# Design review: a minibinder against a bacterial ACT domain-containing protein

The site on this bacterial ACT domain-containing protein poses a mixed chemical problem. A helix and neighboring strands present aliphatic side chains and a tyrosine, interspersed with polar groups and positive charges. A binder has to cover the greasy surface while giving those polar groups either partners or access to water.

Target sequence: MSNWYMLTVVGRDRPGIVSQVTLALYKGGGNLGEASMVRLGGNFSIMLMVHYEGTAELLEKLISPVGDKLHLHIHIDSIKGALHQRLEPDVRISIYGADRAGIVAETTGVLVEAGLNILNLESDVGGSPTNPIYIMEIDGAARNGVDSIRVALDSVAKGKNIKISVTPINTLMG

The starting design, a helical 74-residue minibinder: SQYPVNLVKREGAKHFSKRQSRAFNRVIDKFAEGATPDEIEDMVAGDFFEKNGFSDRQILLFITLLFKLKYALQ

Predicted structure:
């Protein structure tokens, strides 16, 4: 049985989070897979795929002392099945402008209806401290092709002060 | 065998400074010599990463490369 877990670690940003979490996993017999780390404001988060031969309860006991010491919230999810072949994104969508909660939901809903499997979503703040520009970047696999994505997004951008770009991602550009 | 060790050191050198690489390579050499997880933890305990100037992204790479070496040497 494949024993993969996903650890989600969240807390106030402070020195030593990554080193203490990953070393505790290393010492306890866990093996790291994919990881994704984000800082937002004064907060830190990281998602870690971990192979661990023990139970989720044993993994929790392994890592909870680090969480208590550093005042972190740590969640462990058991991953059913094997790690499957990775889905490779074939399209990148960039959305620029003022971010409103409704626009994010509308955009992602339209993308899903157009056949996009969203694989990554990141946002950042560009521009200047006094004139910030919200940037949202989505990587995904377009089951119905990239042109379907462009058509769907054209209607979302109409009448709104946002700019959207759709860029194919090709691993074999020959 | 030396080949997986050299690959890991080379990958580290793409992302670490000269000082950082020396610290990383010492840990990699100890691991390749059969150091236990406790011995590795002792080497990098306390302020090791901070003292050698590793960022959090570099620490994640550091530990990820250590795991990759573990798999390559099994």
């Amino acid at each position: 049985m494949s024993n993969w877990y996903m650890l989600t670690v969240v807390g106030r940003d402070r020195p030593g989070i990554v080193s203490q979490v990953t070393l505790a996993l290393y010492k306890g017999g866990g093996n790291l897979g994919e990881a994704s780390m984000v800082r937002l404001g004064g907060n830190f988060s990281i998602m870690l795929m971990v192979h661990y031969e023990g139970t989720a309860e044993l993994l929790e006991k392994l890592i909870s002392p680090v969480g208590d010491k550093l005042h972190l919230h740590i969640h462990i999810d058991s991953i059913k099945g094997a790690l499957h072949q990775r889905l490779e994104p074939d399209v990148r969508i960039s959305i620029y402008g003022a971010d409103r909660a409704g626009i994010v939901a509308e955009t992602t809903g339209v993308l899903v209806e157009a056949g996009l499997n969203i694989l990554n979503l990141e946002s950042d703040v560009g521009g200047s401290p006094t004139n910030p520009i919200y940037i949202m970047e989505i990587d995904g696999a377009a089951r119905n092709g990239v042109d379907s994505i462009r058509v769907a997004l054209d209607s979302v951008a109409k009448g709104k002060n946002i700019k959207i770009s759709v860029t194919p991602i090709n691993t074999l550009m020959g | 065998s030396q080949y997986p060790v050299n690959l890991v050191k080379r990958e580290g050198a793409k992302h670490f400074s000269k000082r950082q690489s020396r610290a990383f390579n010492r840990v990699i050499d100890k691991f390749a010599e059969g150091a236990t997880p406790d011995e590795i933890e002792d080497m990098v305990a306390g302020d090791f990463f901070e003292k050698n100037g590793f960022s959090d992204r570099q620490i994640l790479l550091f530990i990820t490369l250590l795991f990759k070496l573990k798999y390559a040497l099994q």

Nothing here is measured; all structures and outcomes are computed predictions. Each step mutates the best design so far and is compared with it.

Step 1. If the binder is given F31L, it is predicted to bind the target better. Phe31, in the binder's second helix, rests against target Tyr26. The smaller leucine hardly reaches that ring, while binder Lys70 gains contact with it, so the benefit may come from making room around the tyrosine. Leu31 is kept.

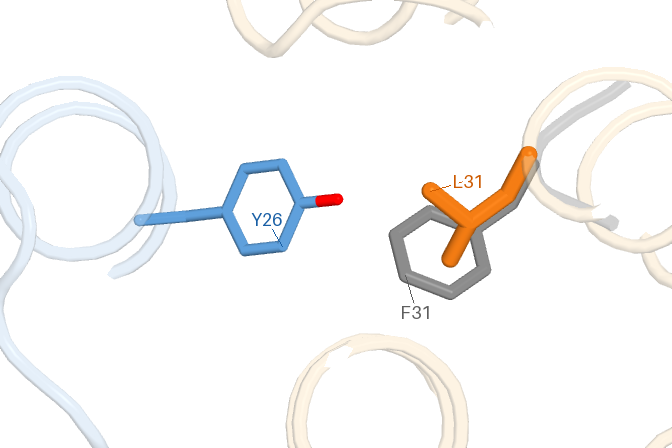
F31L beside target Tyr26, with the old side chain gray, the new one orange and target residues blue. Dashes in these pictures mark polar contacts in a single prediction; the text counts only contacts that most of the models share.

Step 2. Following I63F, the binder is predicted to bind more tightly. Ile63, in its fifth helix, touches target Thr22, Leu23 and Leu32, and phenylalanine trades Leu32 for Tyr26. Binder Glu41 also gains target Leu23, while binder Pro37 leaves Tyr26. A longer hydrophobic reach toward the tyrosine plausibly helps, and Phe63 is carried forward.

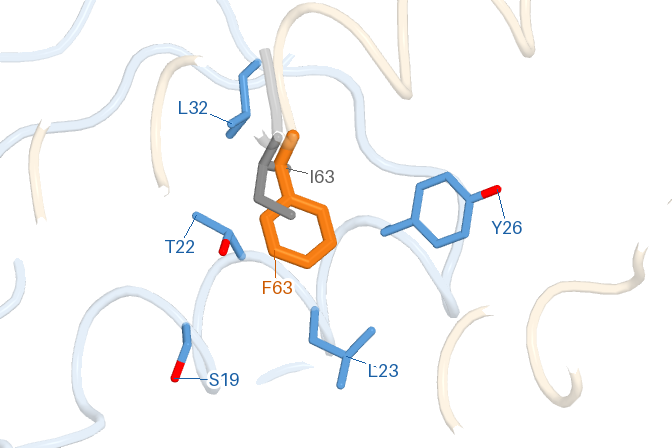
I63F with target Ser19, Thr22, Leu23, Tyr26 and Leu32.

Step 3. For F67Y, predicted binding is about steady. Binder Phe67, a turn further along, lies against target Leu25, Tyr26, Gly30, Asn31 and Leu32. Tyrosine adds a hydrogen bond to the backbone of target Gly29 but loses both leucines, so the polar gain may cancel against the hydrophobic loss. Phe67 stays.

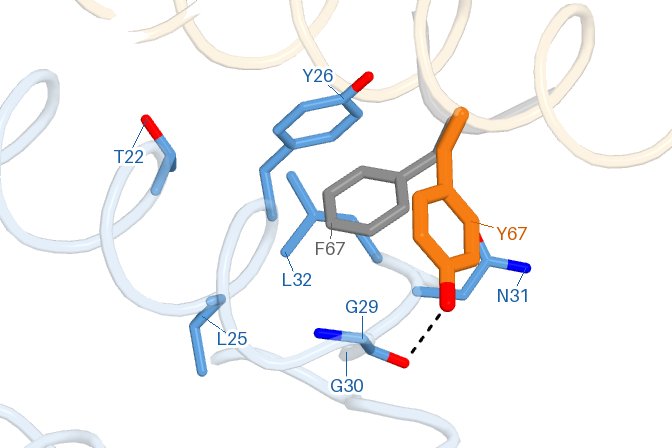
F67Y with target Leu25, Tyr26, Gly29 and Leu32.

Step 4. F63M is worth a look, because it improves modelled binding. Methionine meets the same target residues as the ring it replaces: Thr22, Leu23 and Tyr26. Elsewhere, binder Pro37 regains Tyr26, binder Leu60 loses target Val18, and binder Asp56 nears the like charge of target Asp13. These mixed changes do not explain the gain. Met63 is adopted.

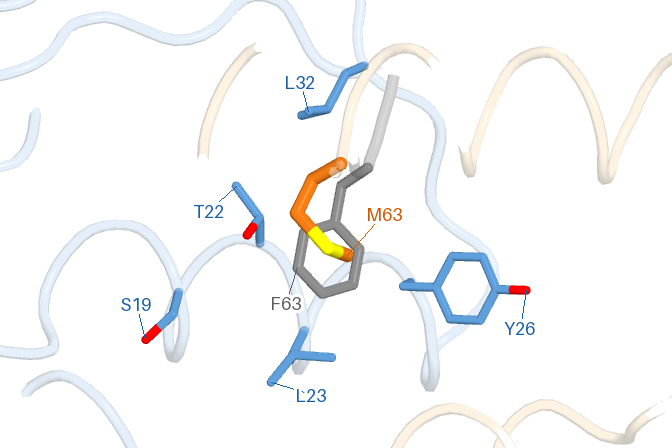
F63M with target Thr22, Leu23 and Tyr26.

Step 5. Once F49A is made, the predicted interaction is largely preserved. Phe49, in the binder's fourth helix, leans on target Ser19, which alanine only grazes, and binder Leu60 swaps target Met37 for Val18. A ring against a small polar side chain apparently contributes little. The mutation is not kept.

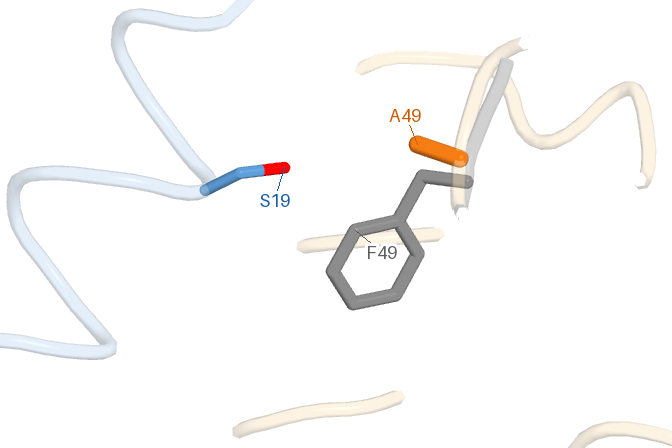
F49A beside target Ser19.

Step 6. If the binder is given F67M and K70R, both in its fifth helix, it is predicted to bind better. Met67 keeps the phenylalanine's contacts except target Gly30. Lys70 already touches target Tyr26 and hydrogen-bonds to its backbone; arginine does the same, reaches target Gly29, and adds hydrogen bonds to Asn31 and the Gly30 backbone. Its guanidinium group, with several donors, seems suited to this loop.

Binder Asp56 also moves away from target Asp13, while binder Pro37 and Leu60 lose target Tyr26 and Met37, respectively. Both mutations are kept, and neither can be credited alone.

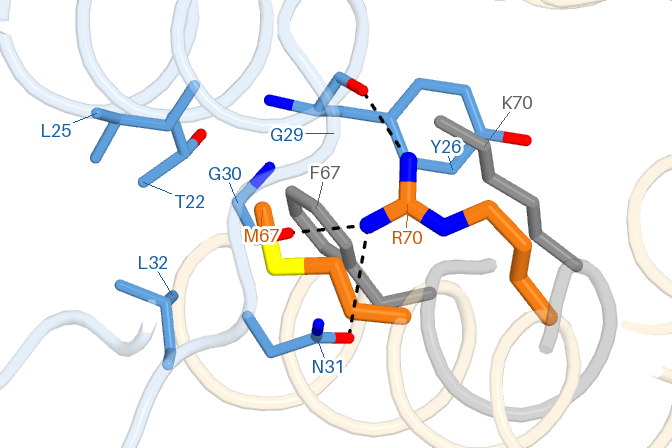
F67M and K70R with target Leu25, Tyr26, Gly29, Gly30, Asn31 and Leu32.

Step 7. Following E41K, the binder is expected to bind less tightly. Glu41, in its third helix, touches target Leu23 and forms a salt bridge with target Lys27. Lysine retains only Leu23, and losing the charge pair is the probable cost. Glu41 stays.

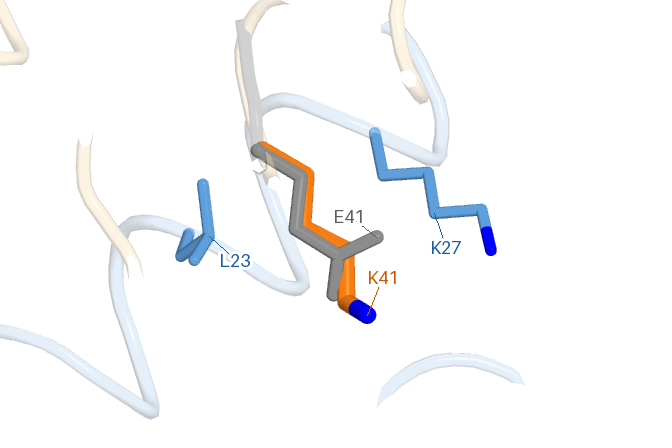
E41K with target Leu23 and Lys27.

Step 8. For K68W, computed binding is lower. Lys68, in the binder's fifth helix, has no lasting target contact, and tryptophan only brushes target Asn31. However, the binder shifts on the target and its Arg70 loses the hydrogen bond to Asn31, suggesting an indirect penalty. Lys68 is retained.

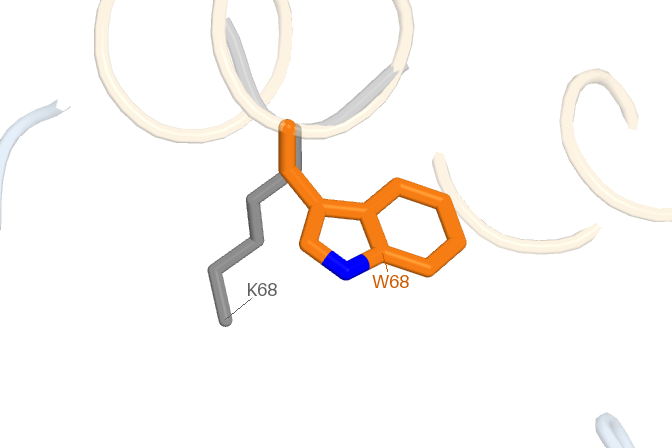
K68W, with the old binder laid onto the new pose and no target residue close enough to draw.

Step 9. The pair F49H and M67L is worth a look, because it severely impairs predicted binding. Binder position 49 loses target Ser19, which binder Phe48 picks up, and the shorter, branched Leu67 misses target Leu25. The binder's Asp38 also loses its salt bridge to target Lys27, its Glu41 leaves Leu23, and its Arg70 loses the Asn31 bond. The tolerance of Ala49 casts suspicion on Leu67, but neither mutation is isolated. Both are dropped.

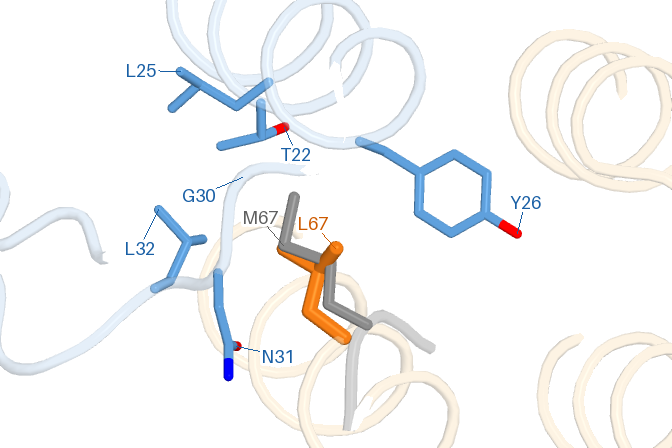
M67L with target Leu25, Tyr26, Asn31 and Leu32.

Step 10. Once T64M and K68Y are made, the modelled interaction is undermined. In the binder's fifth helix, Met64 settles against target Leu32, which threonine scarcely reaches, and Tyr68 skims target Asn31, where lysine has no stable contact. These added contacts do not explain the decline, and neither mutation is kept.

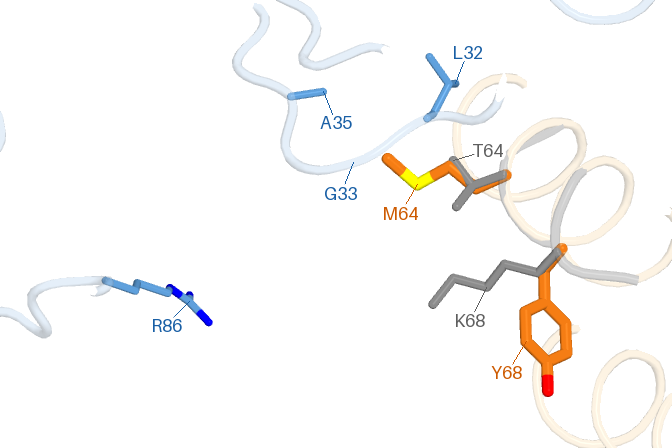
T64M and K68Y with target Leu32, Gly33, Ala35 and Arg86.

Step 11. If the binder is given I59G, it is expected to bind worse. Ile59, early in its fifth helix, covers target Val18 and Ser19. Glycine loses both, and binder Leu60 loses target Ile46. The missing packing probably matters, and glycine's flexibility may also loosen the helix. Ile59 stays.

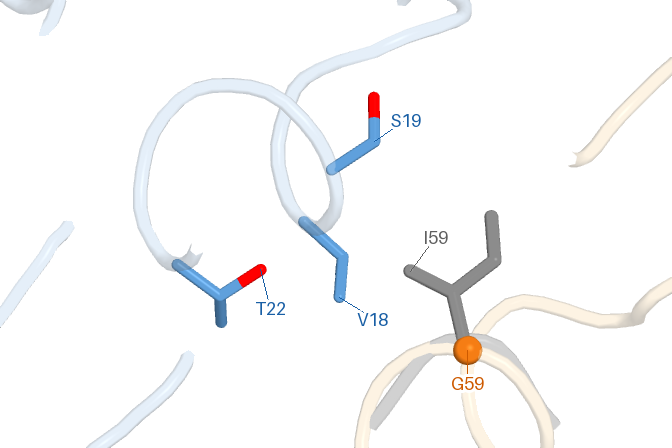
I59G with target Val18, Ser19 and Thr22.

Step 12. Following I59N, the binder is predicted to bind about as tightly as the best design so far. Asparagine keeps the contacts with target Val18 and Ser19 and hydrogen-bonds to the Ser19 backbone, although binder Arg57 leaves target Met37. Set beside glycine, this suggests that filling the space matters more than being hydrophobic. Ile59 is retained.

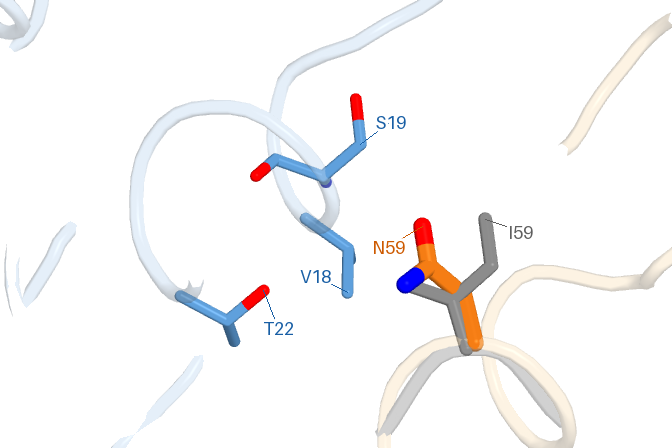
I59N with target Val18, Ser19 and Thr22, the old binder laid onto the new pose.

Step 13. For M63F, expected binding is roughly steady. Both side chains touch target Thr22, Leu23 and Tyr26, and binder Met67 gains target Gly30. Methionine's advantage in step 4 may therefore depend on its neighbors, since binder positions 67 and 70 have changed in between. Met63 stays.

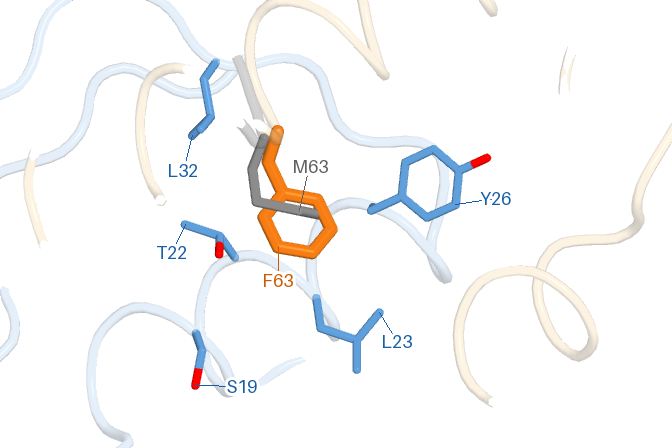
M63F with target Thr22, Leu23 and Tyr26.

Step 14. P4Y is worth a look, because it leaves predicted binding essentially unmoved despite a very different side chain. Neither proline nor tyrosine holds a target contact from this spot in the binder's first helix, which probably explains the indifference. Pro4 remains.

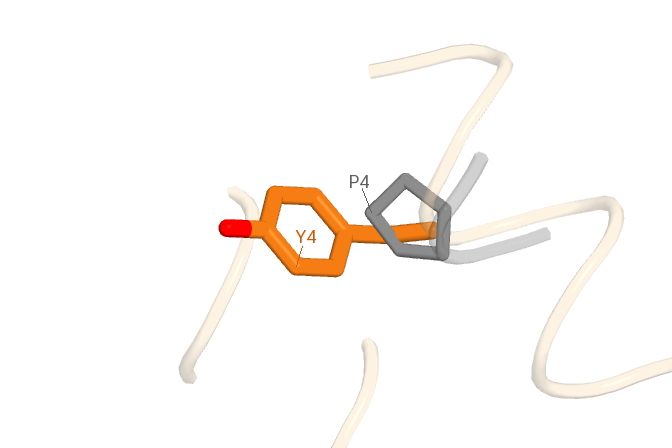
P4Y, with no target residue close enough to draw.

Step 15. Once T64S is made, the computed interaction is about as in the best design so far. Binder Ser64 sits against target Leu32, which threonine only grazes. As in step 10, closer contact here comes with no evident benefit, and Thr64 stays.

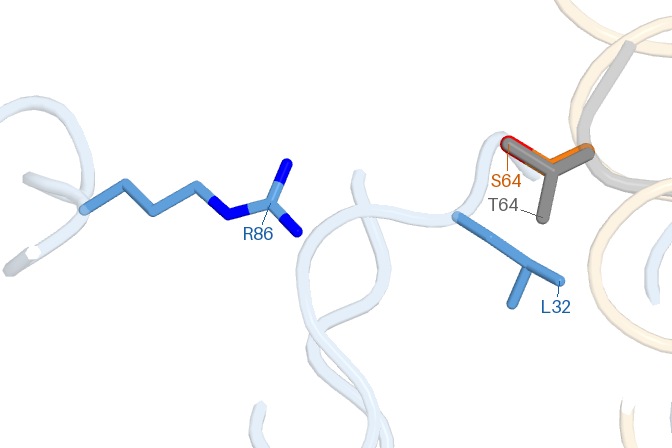
T64S with target Leu32 and Arg86.

Step 16. If the binder is given L66F, it is predicted to bind far worse. Leucine and phenylalanine both meet target Tyr26 from the binder's fifth helix, and binder Met67 gains target Thr22, so the contacts do not account for the drop. A rigid ring may fit poorly among the side chains already surrounding the tyrosine. Leu66 is retained.

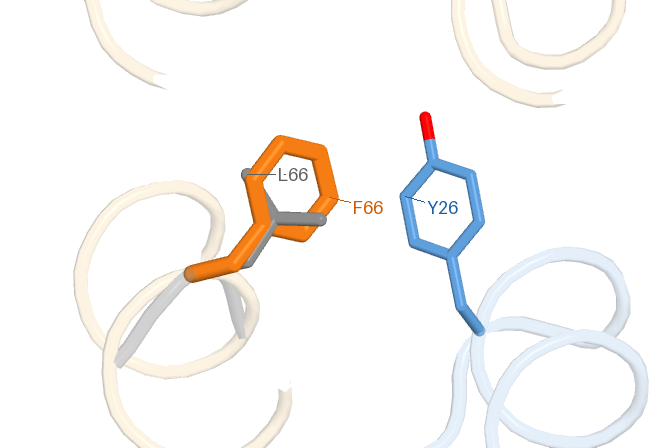
L66F beside target Tyr26, the old binder laid onto the new pose.

Step 17. Following R57S and K68S, the binder is expected to bind less tightly. Arg57, near the start of its fifth helix, lies along target Met37, which serine hardly reaches. Binder Ser68 gains only a glancing contact with target Asn31, and binder Arg70 again loses its bond to that residue. Either mutation could be responsible, and both are dropped.

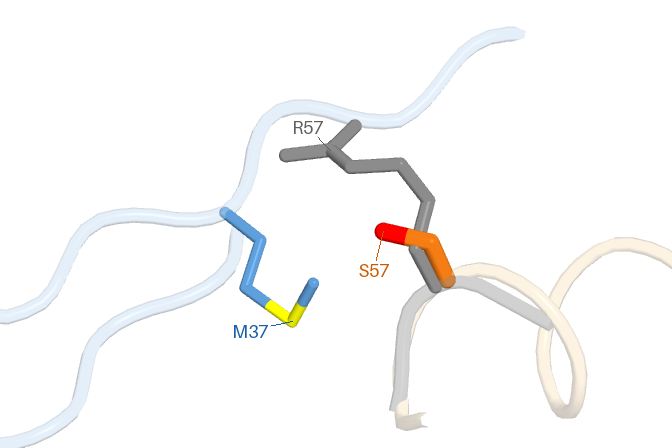
R57S beside target Met37.

The best design overall comes from step 6. It carries F31L, I63M, F67M and K70R, and is predicted to bind far better than the start, with a confidently modelled interface.

Final sequence: SQYPVNLVKREGAKHFSKRQSRAFNRVIDKLAEGATPDEIEDMVAGDFFEKNGFSDRQILLFMTLLMKLRYALQ

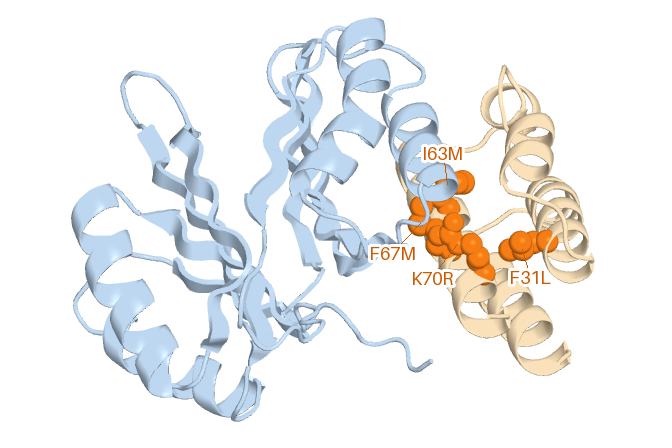
The final complex, with the target pale blue, the binder pale orange and side chains that differ from the start as orange spheres.

The predictions favor a binder whose fifth helix carries most of the interface, with hydrophobic side chains fitted around target Tyr26. That means methionine or phenylalanine at binder position 63, leucine at 66, and the smaller leucine at nearby 31. Binder Met67 and Arg70 are favored as a pair, the first reaching target Leu25 and Leu32, the second hydrogen-bonding to target Asn31 and the adjacent backbone. Binder position 59 needs a side chain that covers target Val18 and Ser19, and either isoleucine or asparagine serves.

Around this core, the favored design sets acids against the target's positive charges: binder Asp38 and Glu41 face target Lys27, and binder Asp56 faces target Arg39, though only Glu41 is tested. Binder positions 4, 49 and 64 tolerate the single mutations tried. The predictions argue against lysine at 41, glycine at 59, and especially phenylalanine at 66 or His49 combined with Leu67. They also favor leaving binder Lys68 alone, since every variant that replaces it fares worse, although only tryptophan is tested by itself.